Researcher: The target is photosystem I assembly protein Ycf3 from Cyanidium caldarium: MPRSQKNDNFIDKTFSIIADLIVKILPTNKESKEAFYYYKDGMAAQSEGEYAEALACYYQALKIEKDPMDKSFILYNIGLIQASNGQHARALEYYHESLKFNPNLVQALNNIAVIYHYYGNKLFEQSKLQEAKLMFDKASNYWRKAIKLAPYNYIEAQNWLKITGRITEDIML

The starting nanobody, numbered sequentially, is: EVQLVESGGGLVQPGRSLTLSCAASGFTSDTSMMGWYRQAPGKQRELVALIDDVITNYADSVKGRFTISRDNAKNSIYLQMNSLRPEDTALYYCAKDEVIWDDDEPRVILYWGQGTQVTVSS

Predicted structure:
């Protein structure tokens, strides 16, 4: 069974966050307008699979952008490109940077957990049981926060936490 | 060189407070989850509290009494332990994990400090 299919099945593919950003945060000044056009060009390139162009646009948007929420979405989209290219370590770096500006971005929390869960399974299959446990524990911590913020989402993750004994009743608060 | 240095343990009476400190050095990972674990005589080592950029989590037995915090400028974490009970008596360890990416295969290393003794008794 392909490993990328399992990982891809859980990754939240967030073109809808980009769309929500455009709708919610229409630019009102010259610098925000310029950053917004780089976002838009980056998203168009990303949707066409032109990842080098998308990244160049997103880096320009980051250079100009001052709003923490907008920075978090740009960083998140960079993370998505890295994950799509199989660069999971770099994807984690960008998702963590996104969360520094927006700690409640549930899509980033979920995608971090998915990456750790994927490698937990890989390590388990190699009989590296202690390392696998550490990866699963990391995945669980991020999923518990995502589920607390969005309790009706990520049902497959909720089920995995339950059957593996990693969900606690205090986290359900 | 990787190093975790705990301090702040001691002997205290029930109901009193202690603050543990852990200073980390030599780490290069930006995925830095740190935490406090404890091991009482005859028991398995158990998680007490975890912290990273966005996660704080506590064992049920300490929730509401213990607070973990982090000072990124000092690369340190702290555990404020209030309303101490005899059952909190244990050797307390600072821990940090590090995921090292070697081509497409990660290694997970869990680093431990030497521990600091906390004893709660009359």
């Amino acid at each position: 069974m392909p490993r990328s299919q399992k990982n891809d099945n859980f990754i939240d593919k967030t073109f809808s966050i980009i769309a929500d950003l455009i709708v919610k945060i229409l630019p009102t000044n010259k610098e925000s307008k310029e950053a917004f056009y780089y976002y838009k060009d980056g998203m168009a390139a990303q949707s066409e699979g032109e990842y080098a162009e998308a990244l160049a646009c997103y880096y320009q948007a980051l250079k100009i952008e001052k709003d923490p929420m907008d920075k978090s979405f740009i960083l998140y989209n960079i993370g998505l490109i890295q994950a799509s290219n199989g660069q999971h370590a770099r994807a984690l770096e960008y998702y963590h940077e996104s969360l520094k500006f927006n700690p409640n971005l549930v899509q980033a929390l979920n995608n971090i957990a998915v990456i750790y869960h994927y490698y937990g399974n890989k390590l388990f299959e190699q009989s590296k049981l202690q390392e696998a446990k550490l990866m699963f524990d990391k995945a669980s911590n991020y999923w518990r926060k995502a589920i607390k913020l969005a309790p009706y989402n990520y049902i497959e993750a909720q089920n995995w936490l339950k059957i593996t004994g990693r969900i606690t009743e205090d986290i359900m608060l | 060189e990787v190093q975790l240095v705990e301090s702040g343990g001691g002997l205290v009476q029930p109901g009193r407070s202690l603050t543990l400190s852990c200073a980390a050095s030599g780490f290069t990972s930006d995925t830095s989850m740190m935490g406090w674990y404890r091991q009482a005589p005859g028991k398995q080592r158990e998680l007490v509290a975890l912290i990273d950029d966005v996660i704080t989590n506590y064992a049920d037995s300490v929730k509401g009494r213990f607070t973990i915090s982090r000072d990124n400028a000092k690369n340190s974490i702290y555990l404020q332990m209030n309303s101490l009970r005899p059952e909190d008596t244990a050797l307390y360890y600072c821990a940090k994990d590090e995921v090292i990416w070697d081509d497409d295969e990660p290694r997970v290393i869990l680093y431990w400090g030497q521990g600091t003794q906390v004893t709660v008794s009359s």

Modeller: However plausible, these structures and binding effects are predictions, not measurements.

Researcher: The first step is V108->F in the binder's CDR3. The valine rests against target E131, L134 and M135, with a backbone hydrogen bond to E131.

Modeller: Predicted affinity falls sharply. The pose shifts, and phenylalanine meets target Y116, Y119 and M135, abandoning E131 and L134. The ring is probably too bulky for valine's place.

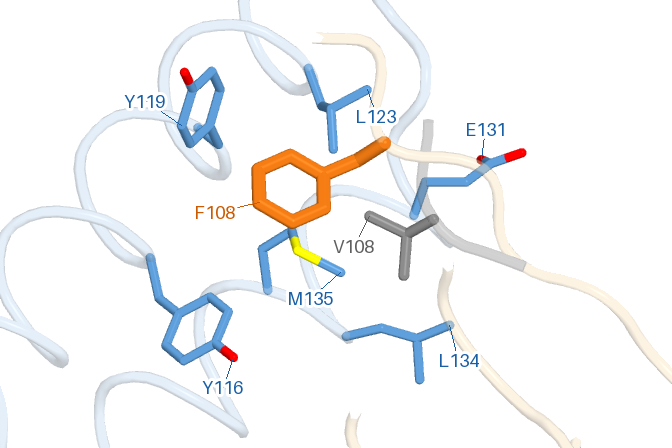
V108->F near target Y116, Y119, E131 and M135, with the old side chain gray, the new orange and target residues blue. Only one of the repeated predictions is pictured each time, with dashes for its possible hydrogen bonds; the description keeps to bonds found in a majority of the models.

Researcher: What about D104->N in CDR3? The aspartate only grazes target Y119 and K122.

Modeller: It outperforms the start in silico and becomes the incumbent. Asparagine hydrogen-bonds to target G86's backbone, and its own backbone bonds to Y119. Its amide can donate a hydrogen bond where aspartate cannot, which may explain the gain. Binder E105 also gains a salt bridge with target K122.

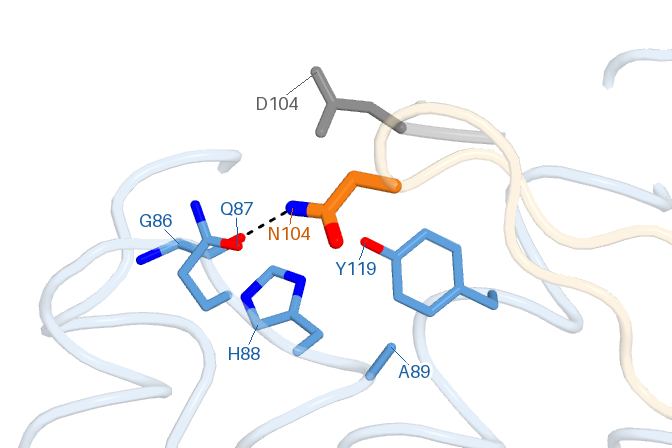
D104->N near target G86, H88 and Y119.

Researcher: And I55->G with N104->D? In CDR2, I55 lies against target N141, Y142 and K145, while N104 bonds to target G86 and Y119.

Modeller: Predicted affinity is about level, so the incumbent stays. The pose shifts: glycine merely brushes target N141 and the G86 bond disappears, but binder M33 gains target L134, D137 and K138, perhaps compensating.

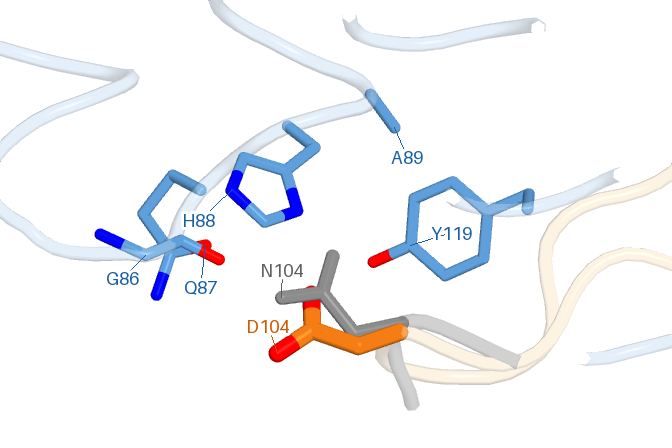
N104->D near target G86, H88 and Y119.

Researcher: Suppose I55->V alone trims that isoleucine beside target N141, Y142 and K145?

Modeller: It ties in silico and is not kept. Valine retains only N141, and binder D52 switches its hydrogen bond from target Y142 to N141. New packing by binder M33 may offset the losses.

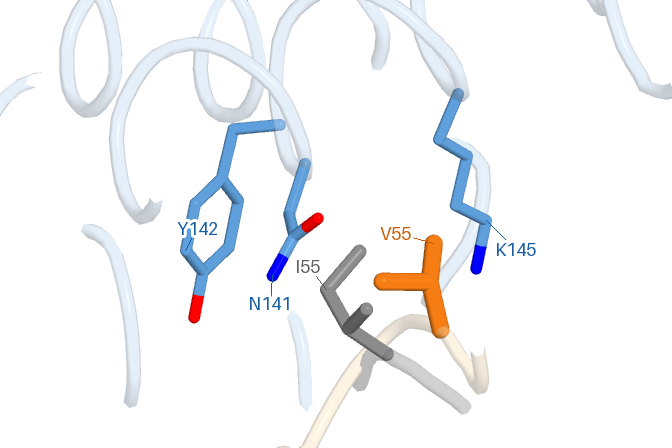
I55->V near target N141, Y142 and K145.

Researcher: Next are D53->Y and N57->Y in CDR2. D53 skims target K100; N57 hydrogen-bonds to target N141 and touches E169.

Modeller: The pair underperforms in silico. Y53 settles against target L99 and K100, bonding to K100's backbone, but Y57 finds no lasting partner. That loss may outweigh the gain, though neither mutation is isolated.

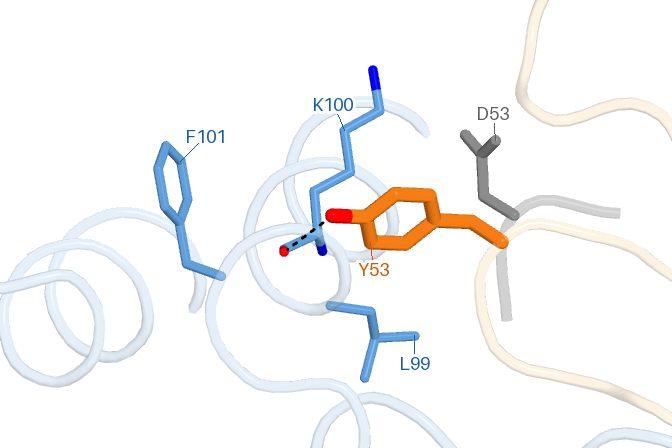
D53->Y near target L99, K100 and F101.

Researcher: How does D97->Q fare? This CDR3 aspartate forms a salt bridge with target K138.

Modeller: Predicted affinity hardly moves, and D97 stays. Glutamine lies against target L134 and K138 and hydrogen-bonds to L134's backbone, apparently a fair exchange for the charge pair.

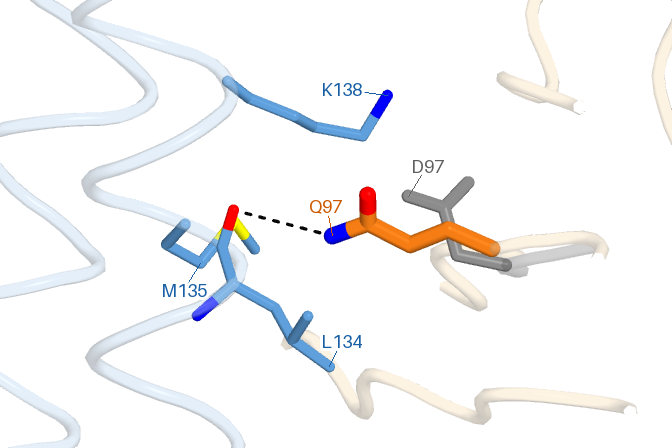
D97->Q near target L134, M135 and K138.

Researcher: And N104->S, replacing the asparagine bonded to target G86 and Y119?

Modeller: That design is less likely to bind, by the model. Serine makes no stable contact, plausibly because it is too short to reach G86. Binder I55 also loses target Y142 and K145.

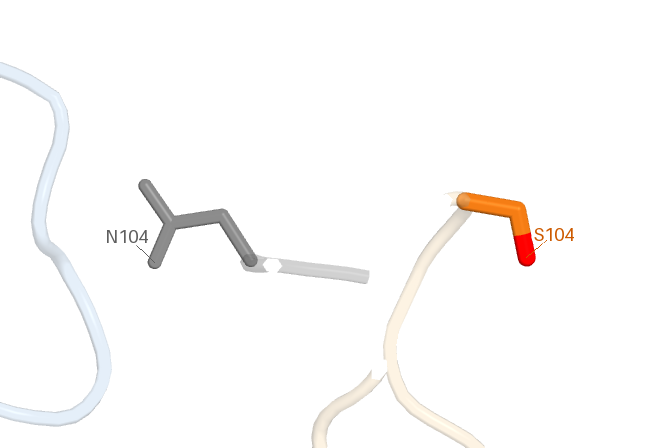
N104->S, with the old binder laid onto the new pose and no target residue close enough to draw.

Researcher: What does D53->N do, where aspartate scarcely reaches target K100?

Modeller: Predicted affinity rises slightly, making this the incumbent. Asparagine touches K100 just as lightly. Binder D60 no longer sits near the like-charged target D170, but the local contacts do not explain the gain.

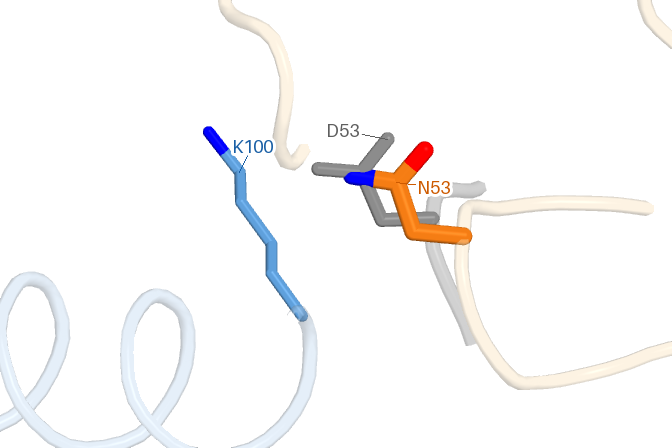
D53->N near target K100.

Researcher: Now I55->L with P106->F. I55 touches target N141, Y142 and K145, and CDR3's P106 leans on target Y119.

Modeller: Together they underperform by a wide margin in silico. Leucine keeps the same partners and phenylalanine adds target L123 and M135, but the pose shifts and binder V108 loses its bond to target E131. The ring may crowd the loop, or proline's rigidity may matter; leucine could also contribute.

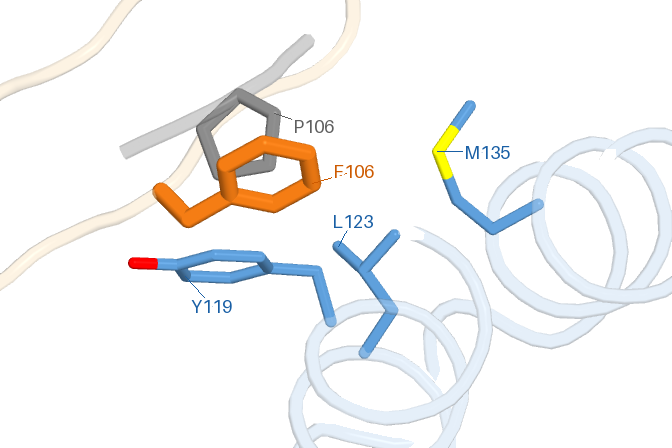
P106->F near target Y119, L123 and M135.

Researcher: What of N57->D, at the asparagine hydrogen-bonded to target N141?

Modeller: It matches the incumbent in silico and is set aside. In a shifted pose, aspartate forms a salt bridge with target R144, seemingly trading one polar contact for another.

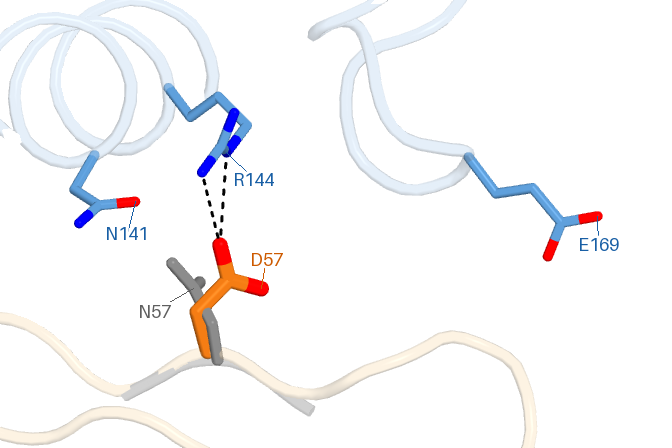
N57->D near target N141, R144 and E169.

Researcher: And V99->E? This CDR3 valine sits against target M135.

Modeller: Predicted affinity falls, although glutamate hydrogen-bonds to target Y116 and pairs with K138. The pose shifts and its M135 contact goes. Stripping water from a charge in this partly nonpolar spot may cost more than the new bonds repay.

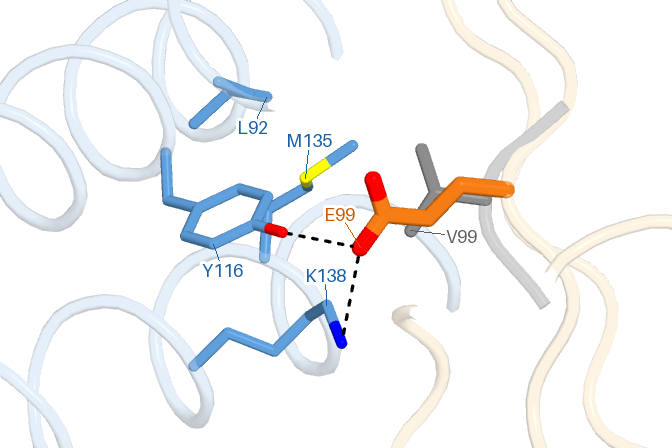
V99->E near target Y116, M135 and K138.

Researcher: What if M33->Q accompanies N57->D? CDR1's M33 grazes target K138 and N141, and binder N57 bonds to N141.

Modeller: The model finds binding about as likely, so neither is kept. Glutamine only skirts target K138, N141 and Y142, while aspartate again pairs with R144, probably another even trade.

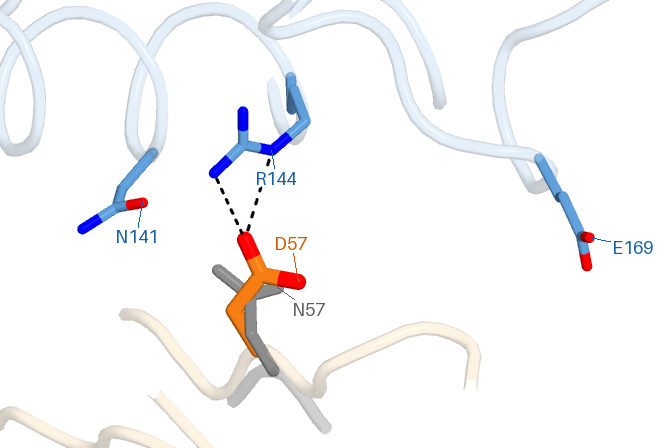
N57->D beside target N141, R144 and E169.

Researcher: Then D52->E in CDR2, where aspartate touches and hydrogen-bonds to target Y142?

Modeller: It slightly outperforms in silico and joins the incumbent. Glutamate keeps Y142 and adds a salt bridge with target K138, presumably thanks to its longer reach. Binder N53 also gains a hydrogen bond to target H96.

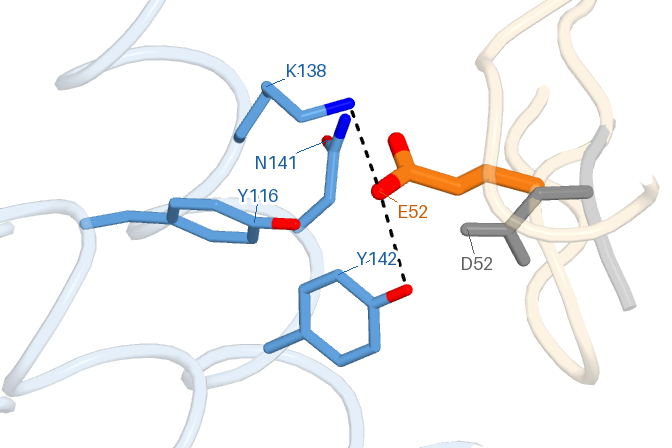
D52->E near target Y116, K138 and Y142.

Researcher: How about V108->H, at the valine against target E131, L134 and M135?

Modeller: By the model, binding becomes less likely. Histidine keeps those partners and the backbone bond, but binder V99 loses target M135, and binder E52 loses its bond to target Y142. As with phenylalanine, a ring here may unsettle the surrounding fit.

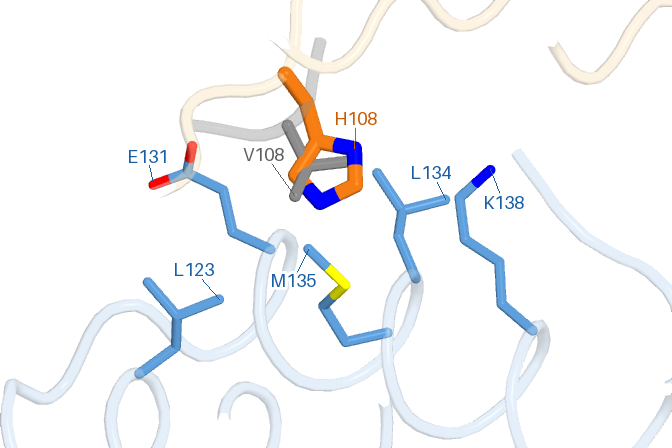
V108->H near target E131, L134 and M135.

Researcher: And N57->T, again at the hydrogen bond to target N141?

Modeller: Predicted affinity holds steady, and N57 remains. Threonine touches target E169 instead, suggesting that the N141 bond is replaceable.

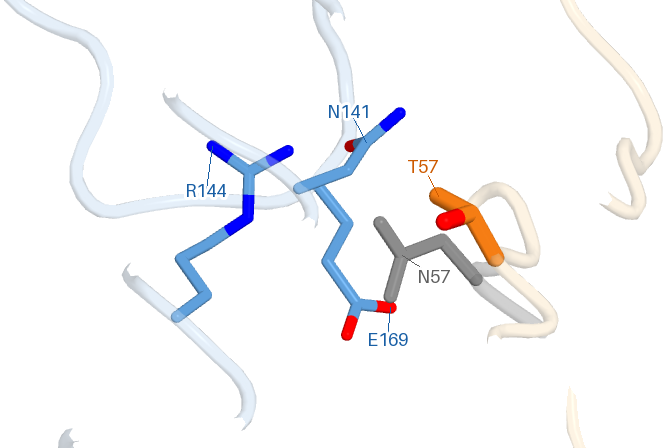
N57->T near target N141, R144 and E169.

Researcher: What does N57->D do with binder E52 present? The asparagine still bonds to target N141.

Modeller: It draws level in silico and is not adopted. The salt bridge with target R144 returns, apparently worth about as much as the bond it replaces.

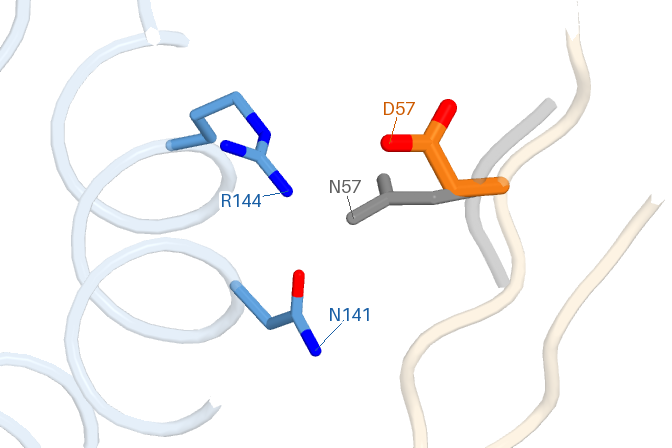
N57->D near target N141 and R144.

Researcher: Consider M33->Q with V99->I. M33 brushes target K138, and V99 contacts target M135 and K138.

Modeller: Predicted affinity is essentially unchanged, so the incumbent stands. Glutamine stays marginal. Isoleucine adds target Y116 while binder L110 loses target L134, changes that may cancel.

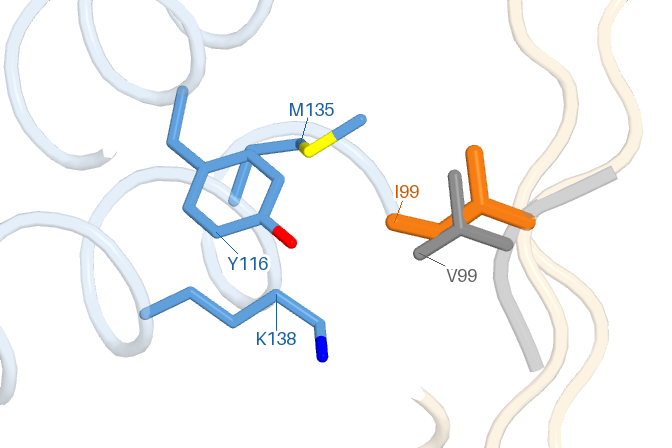
V99->I near target Y116, M135 and K138.

Researcher: And M33->Q with I55->V? M33 still skims target K138, and I55 rests on target N141, Y142 and K145.

Modeller: Predicted affinity rises slightly, and both are kept. Valine retains those partners, glutamine remains peripheral, and binder E52 gains a hydrogen bond to target Y116 and a backbone bond to Y142. The pair may help E52 settle, but neither mutation earns the credit alone.

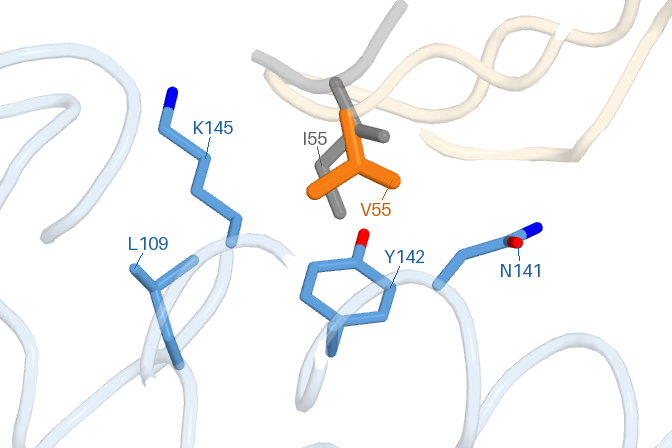
I55->V near target L109, N141, Y142 and K145.

Researcher: Which design comes out best overall?

Modeller: The one carrying M33->Q, D52->E, D53->N, I55->V and D104->N, which far outperforms the start in silico and has a confidently predicted interface: EVQLVESGGGLVQPGRSLTLSCAASGFTSDTSQMGWYRQAPGKQRELVALIENVVTNYADSVKGRFTISRDNAKNSIYLQMNSLRPEDTALYYCAKDEVIWDDNEPRVILYWGQGTQVTVSS

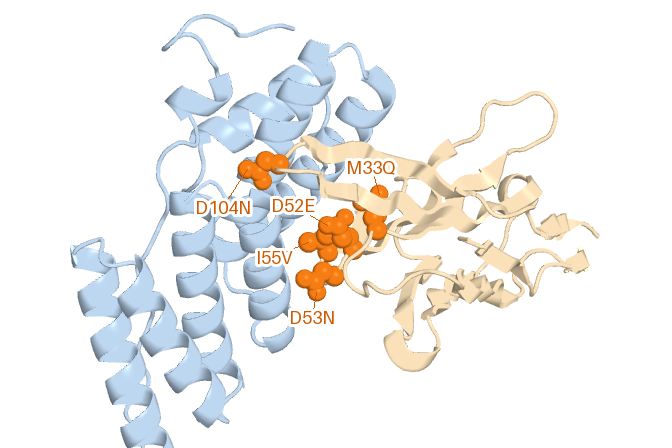
The final complex, with the target pale blue, the binder pale orange and side chains that differ from the start as orange spheres.

Researcher: So what does this target want from a binder?

Modeller: The predictions favor compact nonpolar CDR3 residues, V99, P106 and V108, around target M135, with V108's backbone bonded to target E131. Binder W101 and L110 add packing, though neither is varied. At binder 104, they prefer an amide that reaches target G86's backbone.

In CDR2, they favor glutamate at 52, linking target Y116, K138 and Y142, and, slightly, asparagine at 53 beside target H96. Binder V54 and V55 supply small nonpolar surfaces against target L99 and Y142 respectively. The binder's acidic D97 and E105 meet target K138 and K122, although glutamine also serves at 97. Binder 57 accepts asparagine, aspartate or threonine.

They disfavor rings at binder 108, glutamate at 99 and serine at 104, as well as the paired tyrosines at 53 and 57 and leucine at 55 combined with phenylalanine at 106.